# Side-chain edits in a minibinder against a Nephilidae ML domain-containing protein

The target was an ML domain-containing protein from Nephilidae.

Target sequence: MYFTLVLLAFLFGGVRSSEVHQVHYLSCNEGPDTVTGVAISPCEPVDIEGFSSCIFRRGNRIRVQATVFAPFSASALDTEAITFAGREEFPLPFSGSNPCVENMMPACPMRAGLYYIFTYYIDVPRFYPSGRTTIKFTVRRARNKEKIVGCVKLHVMVR

Starting binder sequence: SPSPEDREDLMELMEFIKQMAKEVMKMLKHHHGDDEEARKDIEQALKWILEAMEKLLRKMAEMQQ

Predicted structure:
Amino acid sequence: MYFTLVLLAFLFGGVRSSEVHQVHYLSCNEGPDTVTGVAISPCEPVDIEGFSSCIFRRGNRIRVQATVFAPFSASALDTEAITFAGREEFPLPFSGSNPCVENMMPACPMRAGLYYIFTYYIDVPRFYPSGRTTIKFTVRRARNKEKIVGCVKLHVMVR
Amino acid sequence: SPSPEDREDLMELMEFIKQMAKEVMKMLKHHHGDDEEARKDIEQALKWILEAMEKLLRKMAEMQQ
Repeated sequence: MYFTLVLLAFLFGGVRSSEVHQVHYLSCNEGPDTVTGVAISPCEPVDIEGFSSCIFRRGNRIRVQATVFAPFSASALDTEAITFAGREEFPLPFSGSNPCVENMMPACPMRAGLYYIFTYYIDVPRFYPSGRTTIKFTVRRARNKEKIVGCVKLHVMVR
Repeated sequence: SPSPEDREDLMELMEFIKQMAKEVMKMLKHHHGDDEEARKDIEQALKWILEAMEKLLRKMAEMQQ
């Protein structure tokens, strides 16, 4: 009796589920170095040349959260996301491009010297080529796009 | 004369376009008529292909200087 129940518990405990994963991120070499962490969910973990990353399944929605130290105060923000083919840039479809609406904690206005969590949702296009790719997120002040809040690059695997 | 980096960018753009075109062909073969989601995906893919083709042509013109 007890032996059978213990075996069933081990079998259920072995079932893999999607989870939040902290990932390696790279500097964009532009703007202040303000990003202190990036988390992705759901994440099927993968190693890309020593970088801890995630598999992005085509047709799935991926949540990306970035922790950012605010370098200045702002009442309106804008986020841009791009993907690369070689050195060529393509706009990546995502939601949360206006973080002050609902995708930022604490809410706007952003105050210099505080930490903020930015949340974005990527709908991975069904036509996107499989393989390794790089995406870049840039958060700027909406009224002066030269003022960068934070910028990161992520290596991901598309399947 | 074009640099190795420029040739690699061209090859990556051509491969990017080819792979997206393959996905569009799959969508067209499995399209169930009035599937609104499939239609939106095809339209978006064609926009990306056209943008990538424009970048490819621009790069080729720059390399001939």

All structures and effects reported here came from computational prediction of the interface, not from measurement.

## 1. Glu12Lys, Phe16Asp and Lys55Gly

With Glu12Lys, Phe16Asp and Lys55Gly, the binder greatly underperformed the starting baseline in silico. Its Phe16 had rested against target Ala85, Phe90, Tyr128 and Pro129, its Lys55 had paired with target Glu88, and its Glu12 had touched target Gly86. The variant could not be placed reliably. A carboxylate facing a nonpolar patch was a plausible liability, although the edits were not separated.

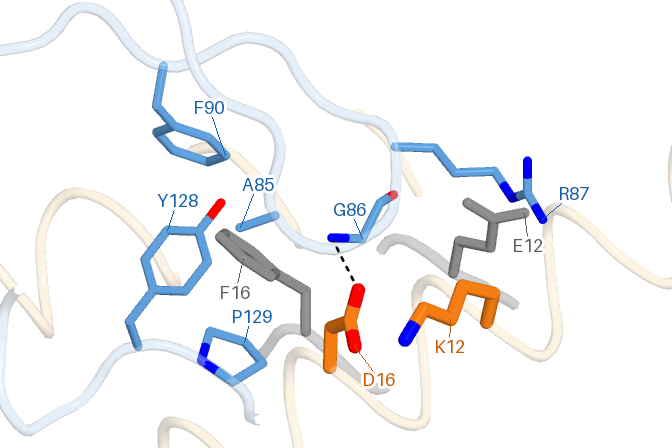
Phe16Asp and Glu12Lys, with old side chains in gray, new ones in orange, and target residues including Gly86, Phe90 and Tyr128 in blue. In every panel, a dashed line is a polar contact in that particular model; only those that persist from model to model count as bonds in the text.

## 2. Asp9Glu, Glu23Asp and Ala45Trp

Predicted affinity decreased sharply with Asp9Glu, Glu23Asp and Ala45Trp. In the baseline, binder Asp9 and Glu23 formed salt bridges with target Arg87 and Arg58, respectively, while binder Ala45 lay against target Phe127. No dependable model of the new complex emerged, so crowding by the much larger tryptophan remained only a possibility.

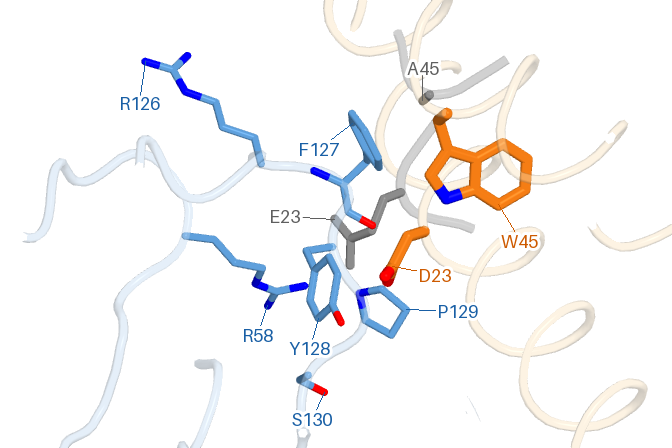
Glu23Asp and Ala45Trp, shown with target Arg58 and Arg126 through Ser130.

## 3. Met20Leu and Glu23Gln

The variant carrying Met20Leu and Glu23Gln was expected to be a weaker binder than the baseline. Leucine retained methionine's contacts with target Phe127 and Pro129, and glutamine stayed against Phe127 without the salt bridge to target Arg58. Binder Met27 and Trp48 also lost contact with target Arg126 and Pro93, respectively, so altered packing may have contributed.

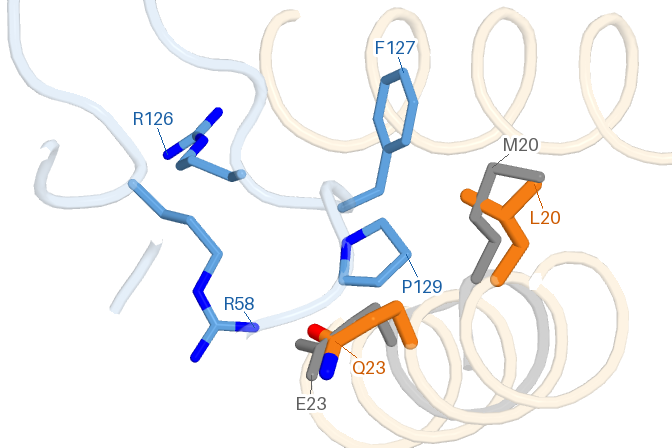
Glu23Gln and Met20Leu beside target Arg58, Arg126, Phe127 and Pro129.

## 4. Asp9Glu

On its own, Asp9Glu decreased predicted affinity. Glutamate preserved the packing and salt bridge with target Arg87 but lost aspartate's hydrogen bond to that residue's backbone. The bridge from binder Asp6 to Arg87 also disappeared. Since the charge was unchanged, the extra methylene probably spoiled the fit against this loop.

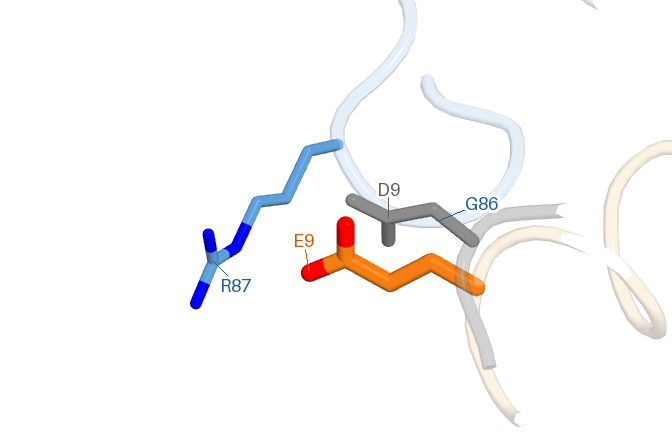
Asp9Glu next to target Gly86 and Arg87.

## 5. Glu12Tyr, Gln44Leu and Lys55Met

The combination of Glu12Tyr, Gln44Leu and Lys55Met underperformed the baseline in silico. Tyrosine added a contact with target Ala85, and leucine remained against target Phe127. Methionine still met target Phe90 but gave up lysine's salt bridge to target Glu88 and hydrogen bond to the neighbouring Glu89 backbone. These polar losses along the strand may have outweighed the added packing.

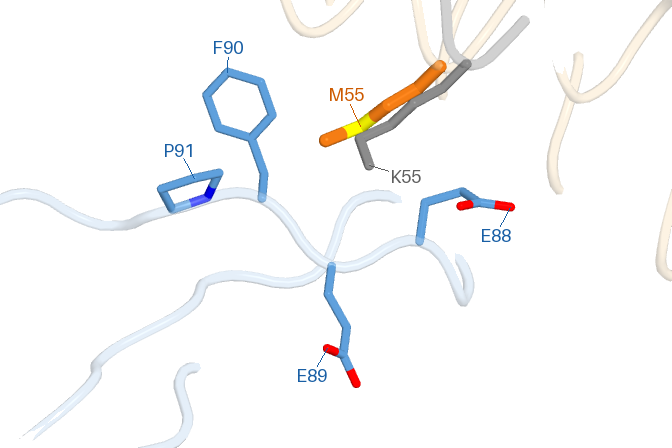
Lys55Met alongside target Glu88, Glu89, Phe90 and Pro91.

## 6. Asp6Gln, Asp9Gln and Phe16Trp

A weaker binder was predicted from Asp6Gln, Asp9Gln and Phe16Trp. The neutral glutamines lost the aspartates' salt bridges to target Arg87, and position 9 lost its backbone hydrogen bond. Binder Glu5, Glu8 and Glu12 paired with Arg87 instead, apparently without compensating. Tryptophan reached the same target residues as phenylalanine, but binder Leu13 lost contact with target Phe90.

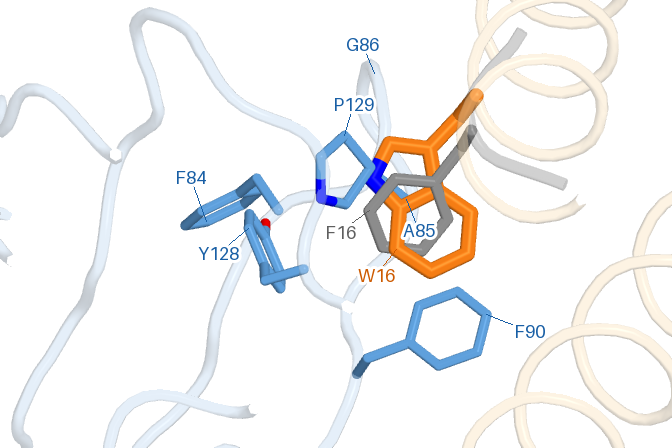
Phe16Trp among target residues including Ala85, Phe90, Tyr128 and Pro129.

## 7. Asp6Glu, Glu23Val and Gln44Tyr

Together, Asp6Glu, Glu23Val and Gln44Tyr produced a large decrease in predicted affinity. Binder positions 6 and 23 lost their salt bridges to target Arg87 and Arg58, while tyrosine gained contact with target Pro93. Binder Met27 separated from target Arg126 and Phe127, and binder Asp41 no longer paired with Arg126, suggesting a poorer fit along that loop.

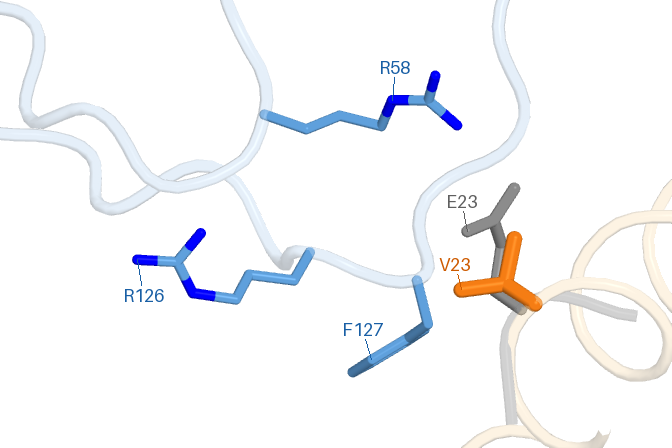
Glu23Val with target Arg58, Arg126 and Phe127.

## 8. Asp41Glu

Asp41Glu left predicted affinity essentially unchanged, and the baseline was retained. Either acid lay against target Arg126 and formed a salt bridge with it. Unlike binder position 9, this site seemed to tolerate extra length, perhaps because the flexible arginine side chain could adjust.

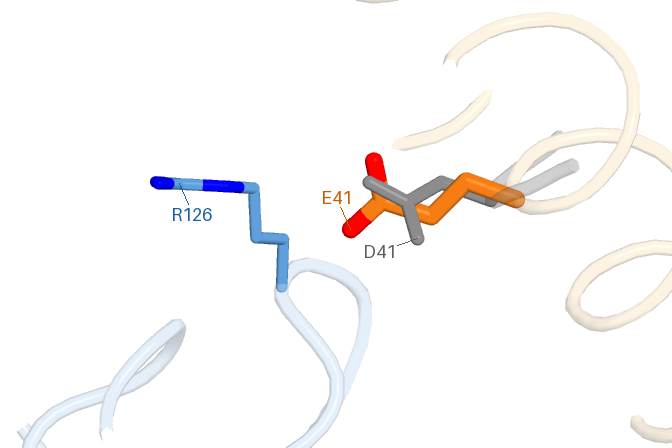
Asp41Glu opposite target Arg126.

## 9. Gln19Glu and Leu28Ile

The variant with Gln19Glu and Leu28Ile roughly matched the baseline in silico and was not carried forward. Glutamate touched target Pro129 as glutamine had, and its charge found no target partner. Binder position 28 made no consistent contact with the target before or after.

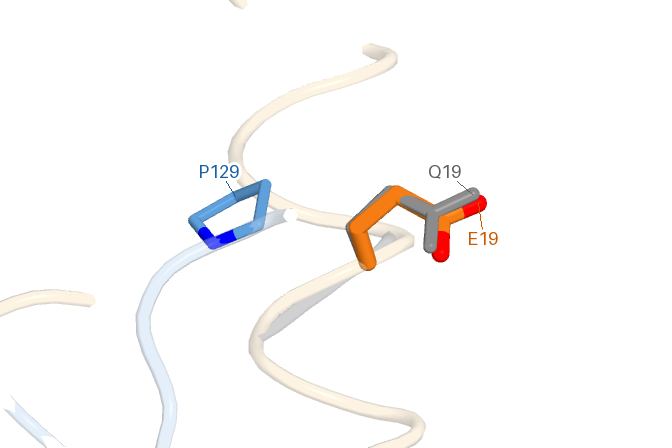
Gln19Glu beside target Pro129.

## 10. Gln44Glu

Predicted affinity increased with Gln44Glu, and this variant became the baseline. Both side chains lay against target Phe127, so the contacts did not explain the gain. A negative charge might have suited the loop bearing target Arg126, but no new salt bridge appeared.

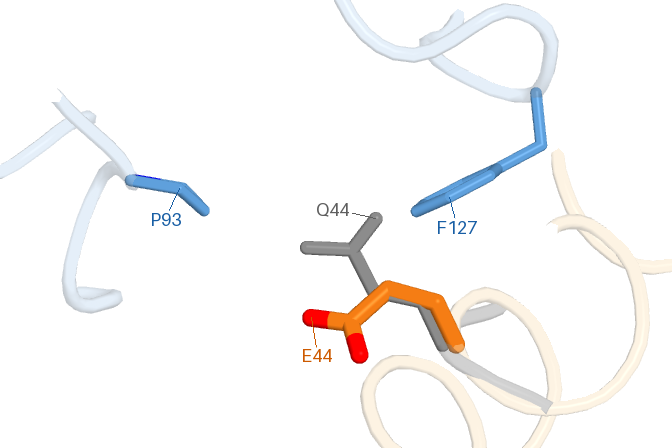
Gln44Glu near target Pro93 and Phe127.

## 11. Asp9Ser

With Asp9Ser, the design was expected to bind about as well as the baseline, which stayed in place. Serine gave up the salt bridge to target Arg87 but kept the packing and the backbone hydrogen bond. Set against Asp9Glu, this suggested that the hydrogen bond mattered more here than the charge.

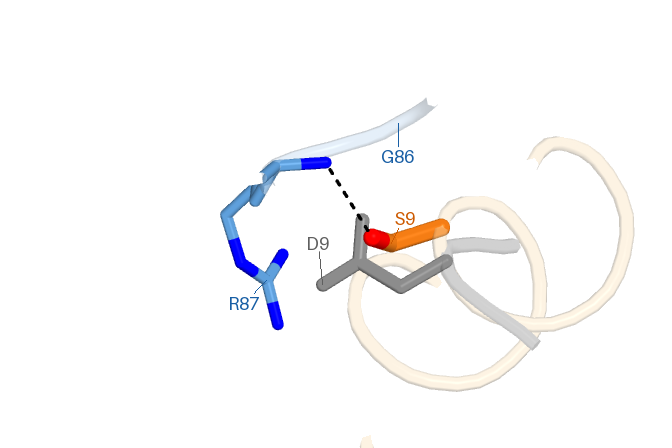
Asp9Ser with target Gly86 and Arg87.

## 12. Glu23Asp and Lys59Trp

Pairing Glu23Asp with Lys59Trp gave a variant that underperformed in silico. Aspartate kept the contacts with target Arg58 and Phe127. Tryptophan settled against target Arg87, removing a close approach of positive charges, but binder Asp9 lost its hydrogen bond to the Arg87 backbone. That loss, shared with variants 4 and 6, offered a possible explanation.

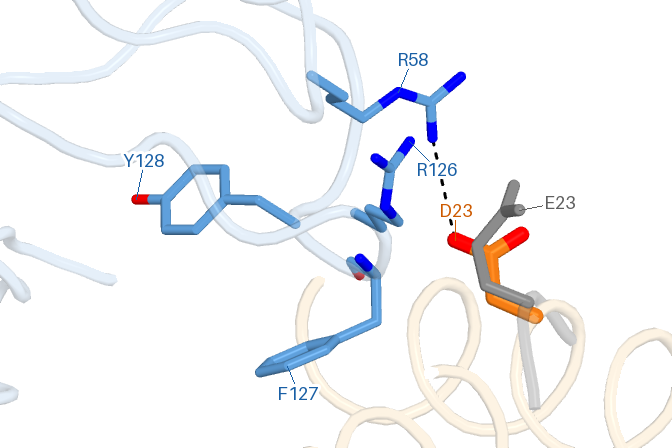
Glu23Asp beside target Arg58, Arg126, Phe127 and Tyr128.

## 13. Glu12Ala, Glu23Asn and Glu54Arg

The variant combining Glu12Ala, Glu23Asn and Glu54Arg outperformed the baseline in silico and replaced it. Asparagine exchanged the salt bridge to target Arg58 for hydrogen bonds to the backbone of target Phe127 and Tyr128, which the longer glutamine in variant 3 had not made. Binder position 12 shifted its contact from target Gly86 to Ala85, and position 54 still had no regular partner on the target. The new hydrogen bonds were a plausible source of the gain, although no edit was tested alone.

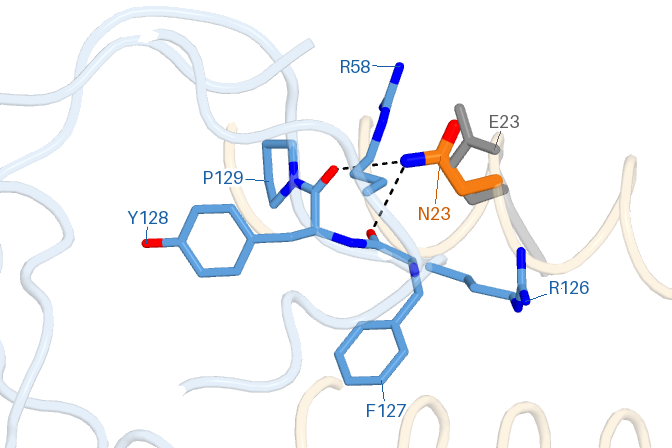
Glu23Asn with target Arg58 and Arg126 through Pro129.

## 14. Leu13His

Leu13His was expected to make a weaker binder than the new baseline. Leucine had spanned target Glu88 and Phe90, whereas histidine touched only Glu88. Binder Ala12 and Trp48 also lost their respective contacts with target Ala85 and Pro91. The more polar imidazole was probably a poor substitute for an aliphatic group against the Phe90 ring.

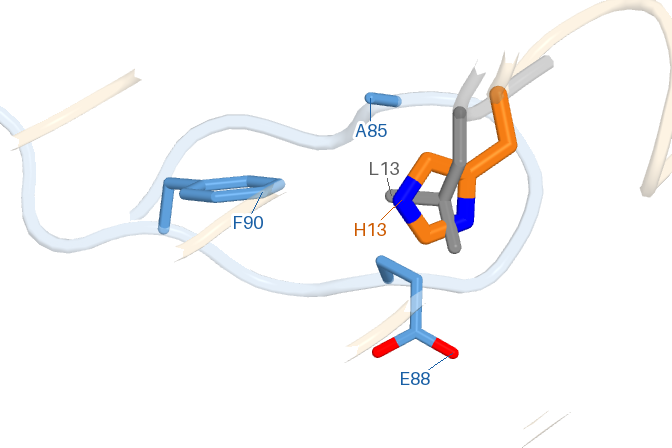
Leu13His facing target Ala85, Glu88 and Phe90.

## 15. Gln19Met and Asp41Glu

Predicted affinity held about level with Gln19Met and Asp41Glu, and neither was kept. Methionine extended the contact with target Pro129 to Ser130. Glutamate preserved the salt bridge to target Arg126, adding a hydrogen bond to its backbone and packing against both it and target Phe127. These additional contacts brought no evident benefit.

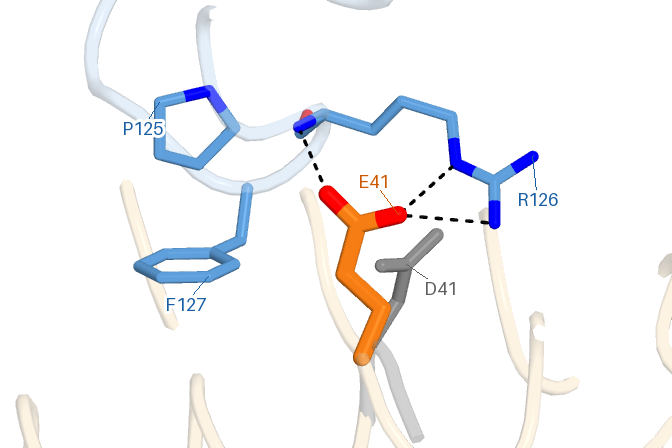
Asp41Glu alongside target Pro125, Arg126 and Phe127.

## 16. Asp41Trp, Ala45Tyr and Ala52Met

After Asp41Trp, Ala45Tyr and Ala52Met, the design underperformed the baseline by a wide margin in silico. Tryptophan abolished the salt bridge to target Arg126 and only grazed the loop. Tyrosine and methionine met target Phe127 and Phe90, respectively, as the alanines had, while binder Trp48 lost target Pro91 and gained Leu92. Both the missing charge and the bulk beside the target's aromatic rings could have contributed.

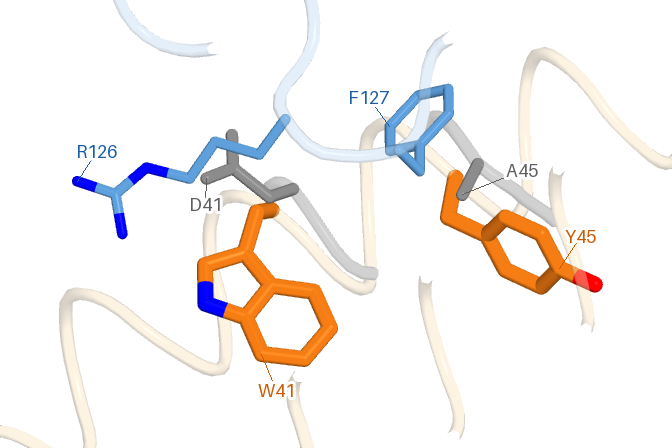
Asp41Trp and Ala45Tyr near target Arg126 and Phe127.

## 17. Gln19Gly and Ala45Gly

Gln19Gly and Ala45Gly increased predicted affinity, and both entered the baseline. Binder Gln19 had rested against target Pro129 and binder Ala45 against target Phe127, whereas the glycines only brushed this loop. Removing the side chains may have let the loop sit more comfortably against the helices, but the contacts did not establish this, and the edits were not separated.

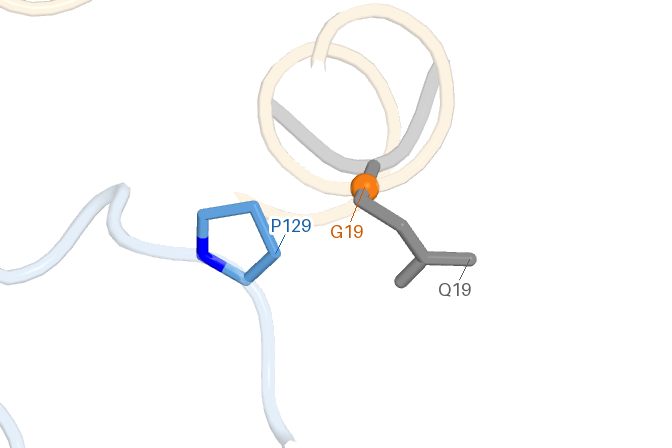
Gln19Gly next to target Pro129.

## The final design and what the predictions favored

Variant 17 was the best design and was expected to be a far stronger binder than the starting sequence. It carried Glu12Ala, Gln19Gly, Glu23Asn, Gln44Glu, Ala45Gly and Glu54Arg.

Final binder sequence: SPSPEDREDLMALMEFIKGMAKNVMKMLKHHHGDDEEARKDIEEGLKWILEAMRKLLRKMAEMQQ

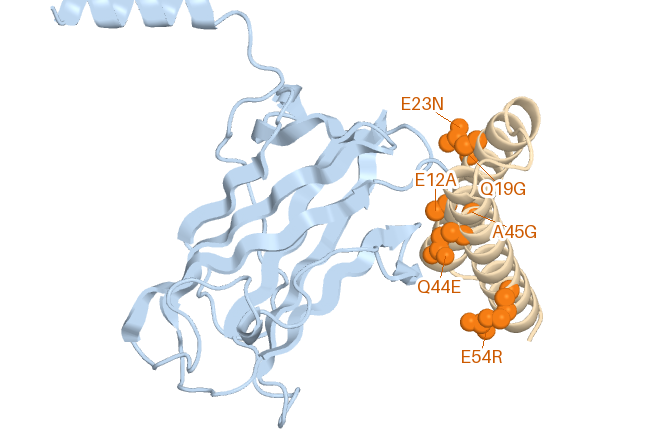
The final complex, with the target in pale blue, the binder in pale orange and side chains that differ from the start as orange spheres.

The predictions favored nonpolar cover over the target's Phe90 strand and its Phe127 to Pro129 loop. Binder Phe16 and Trp48 spanned both regions, with Leu13 and Ala52 on the strand and Met20 and Met27 on the loop. Of these, only Leu13 was edited alone, and leucine was preferred to histidine.

Around this core, the favored polar groups often reached the target's backbone. Binder position 9 suited a short hydrogen-bonding residue, aspartate or serine, at target Arg87. Evidence from combined edits supported binder Asn23 at the backbone of target Phe127 and Tyr128, and binder Lys55 at target Glu88 and Glu89. Either acid served at binder position 41 opposite target Arg126, glutamate was preferred to glutamine at 44, and glycines at 19 and 45 were favored as a pair.

The predictions argued against lengthening binder Asp9 or placing a polar ring at position 13. Less certainly, because the edits came in groups, they also disfavored a charge at binder position 16, loss of the charges at 6, 41 and 55, and a bulky aromatic side chain at 45.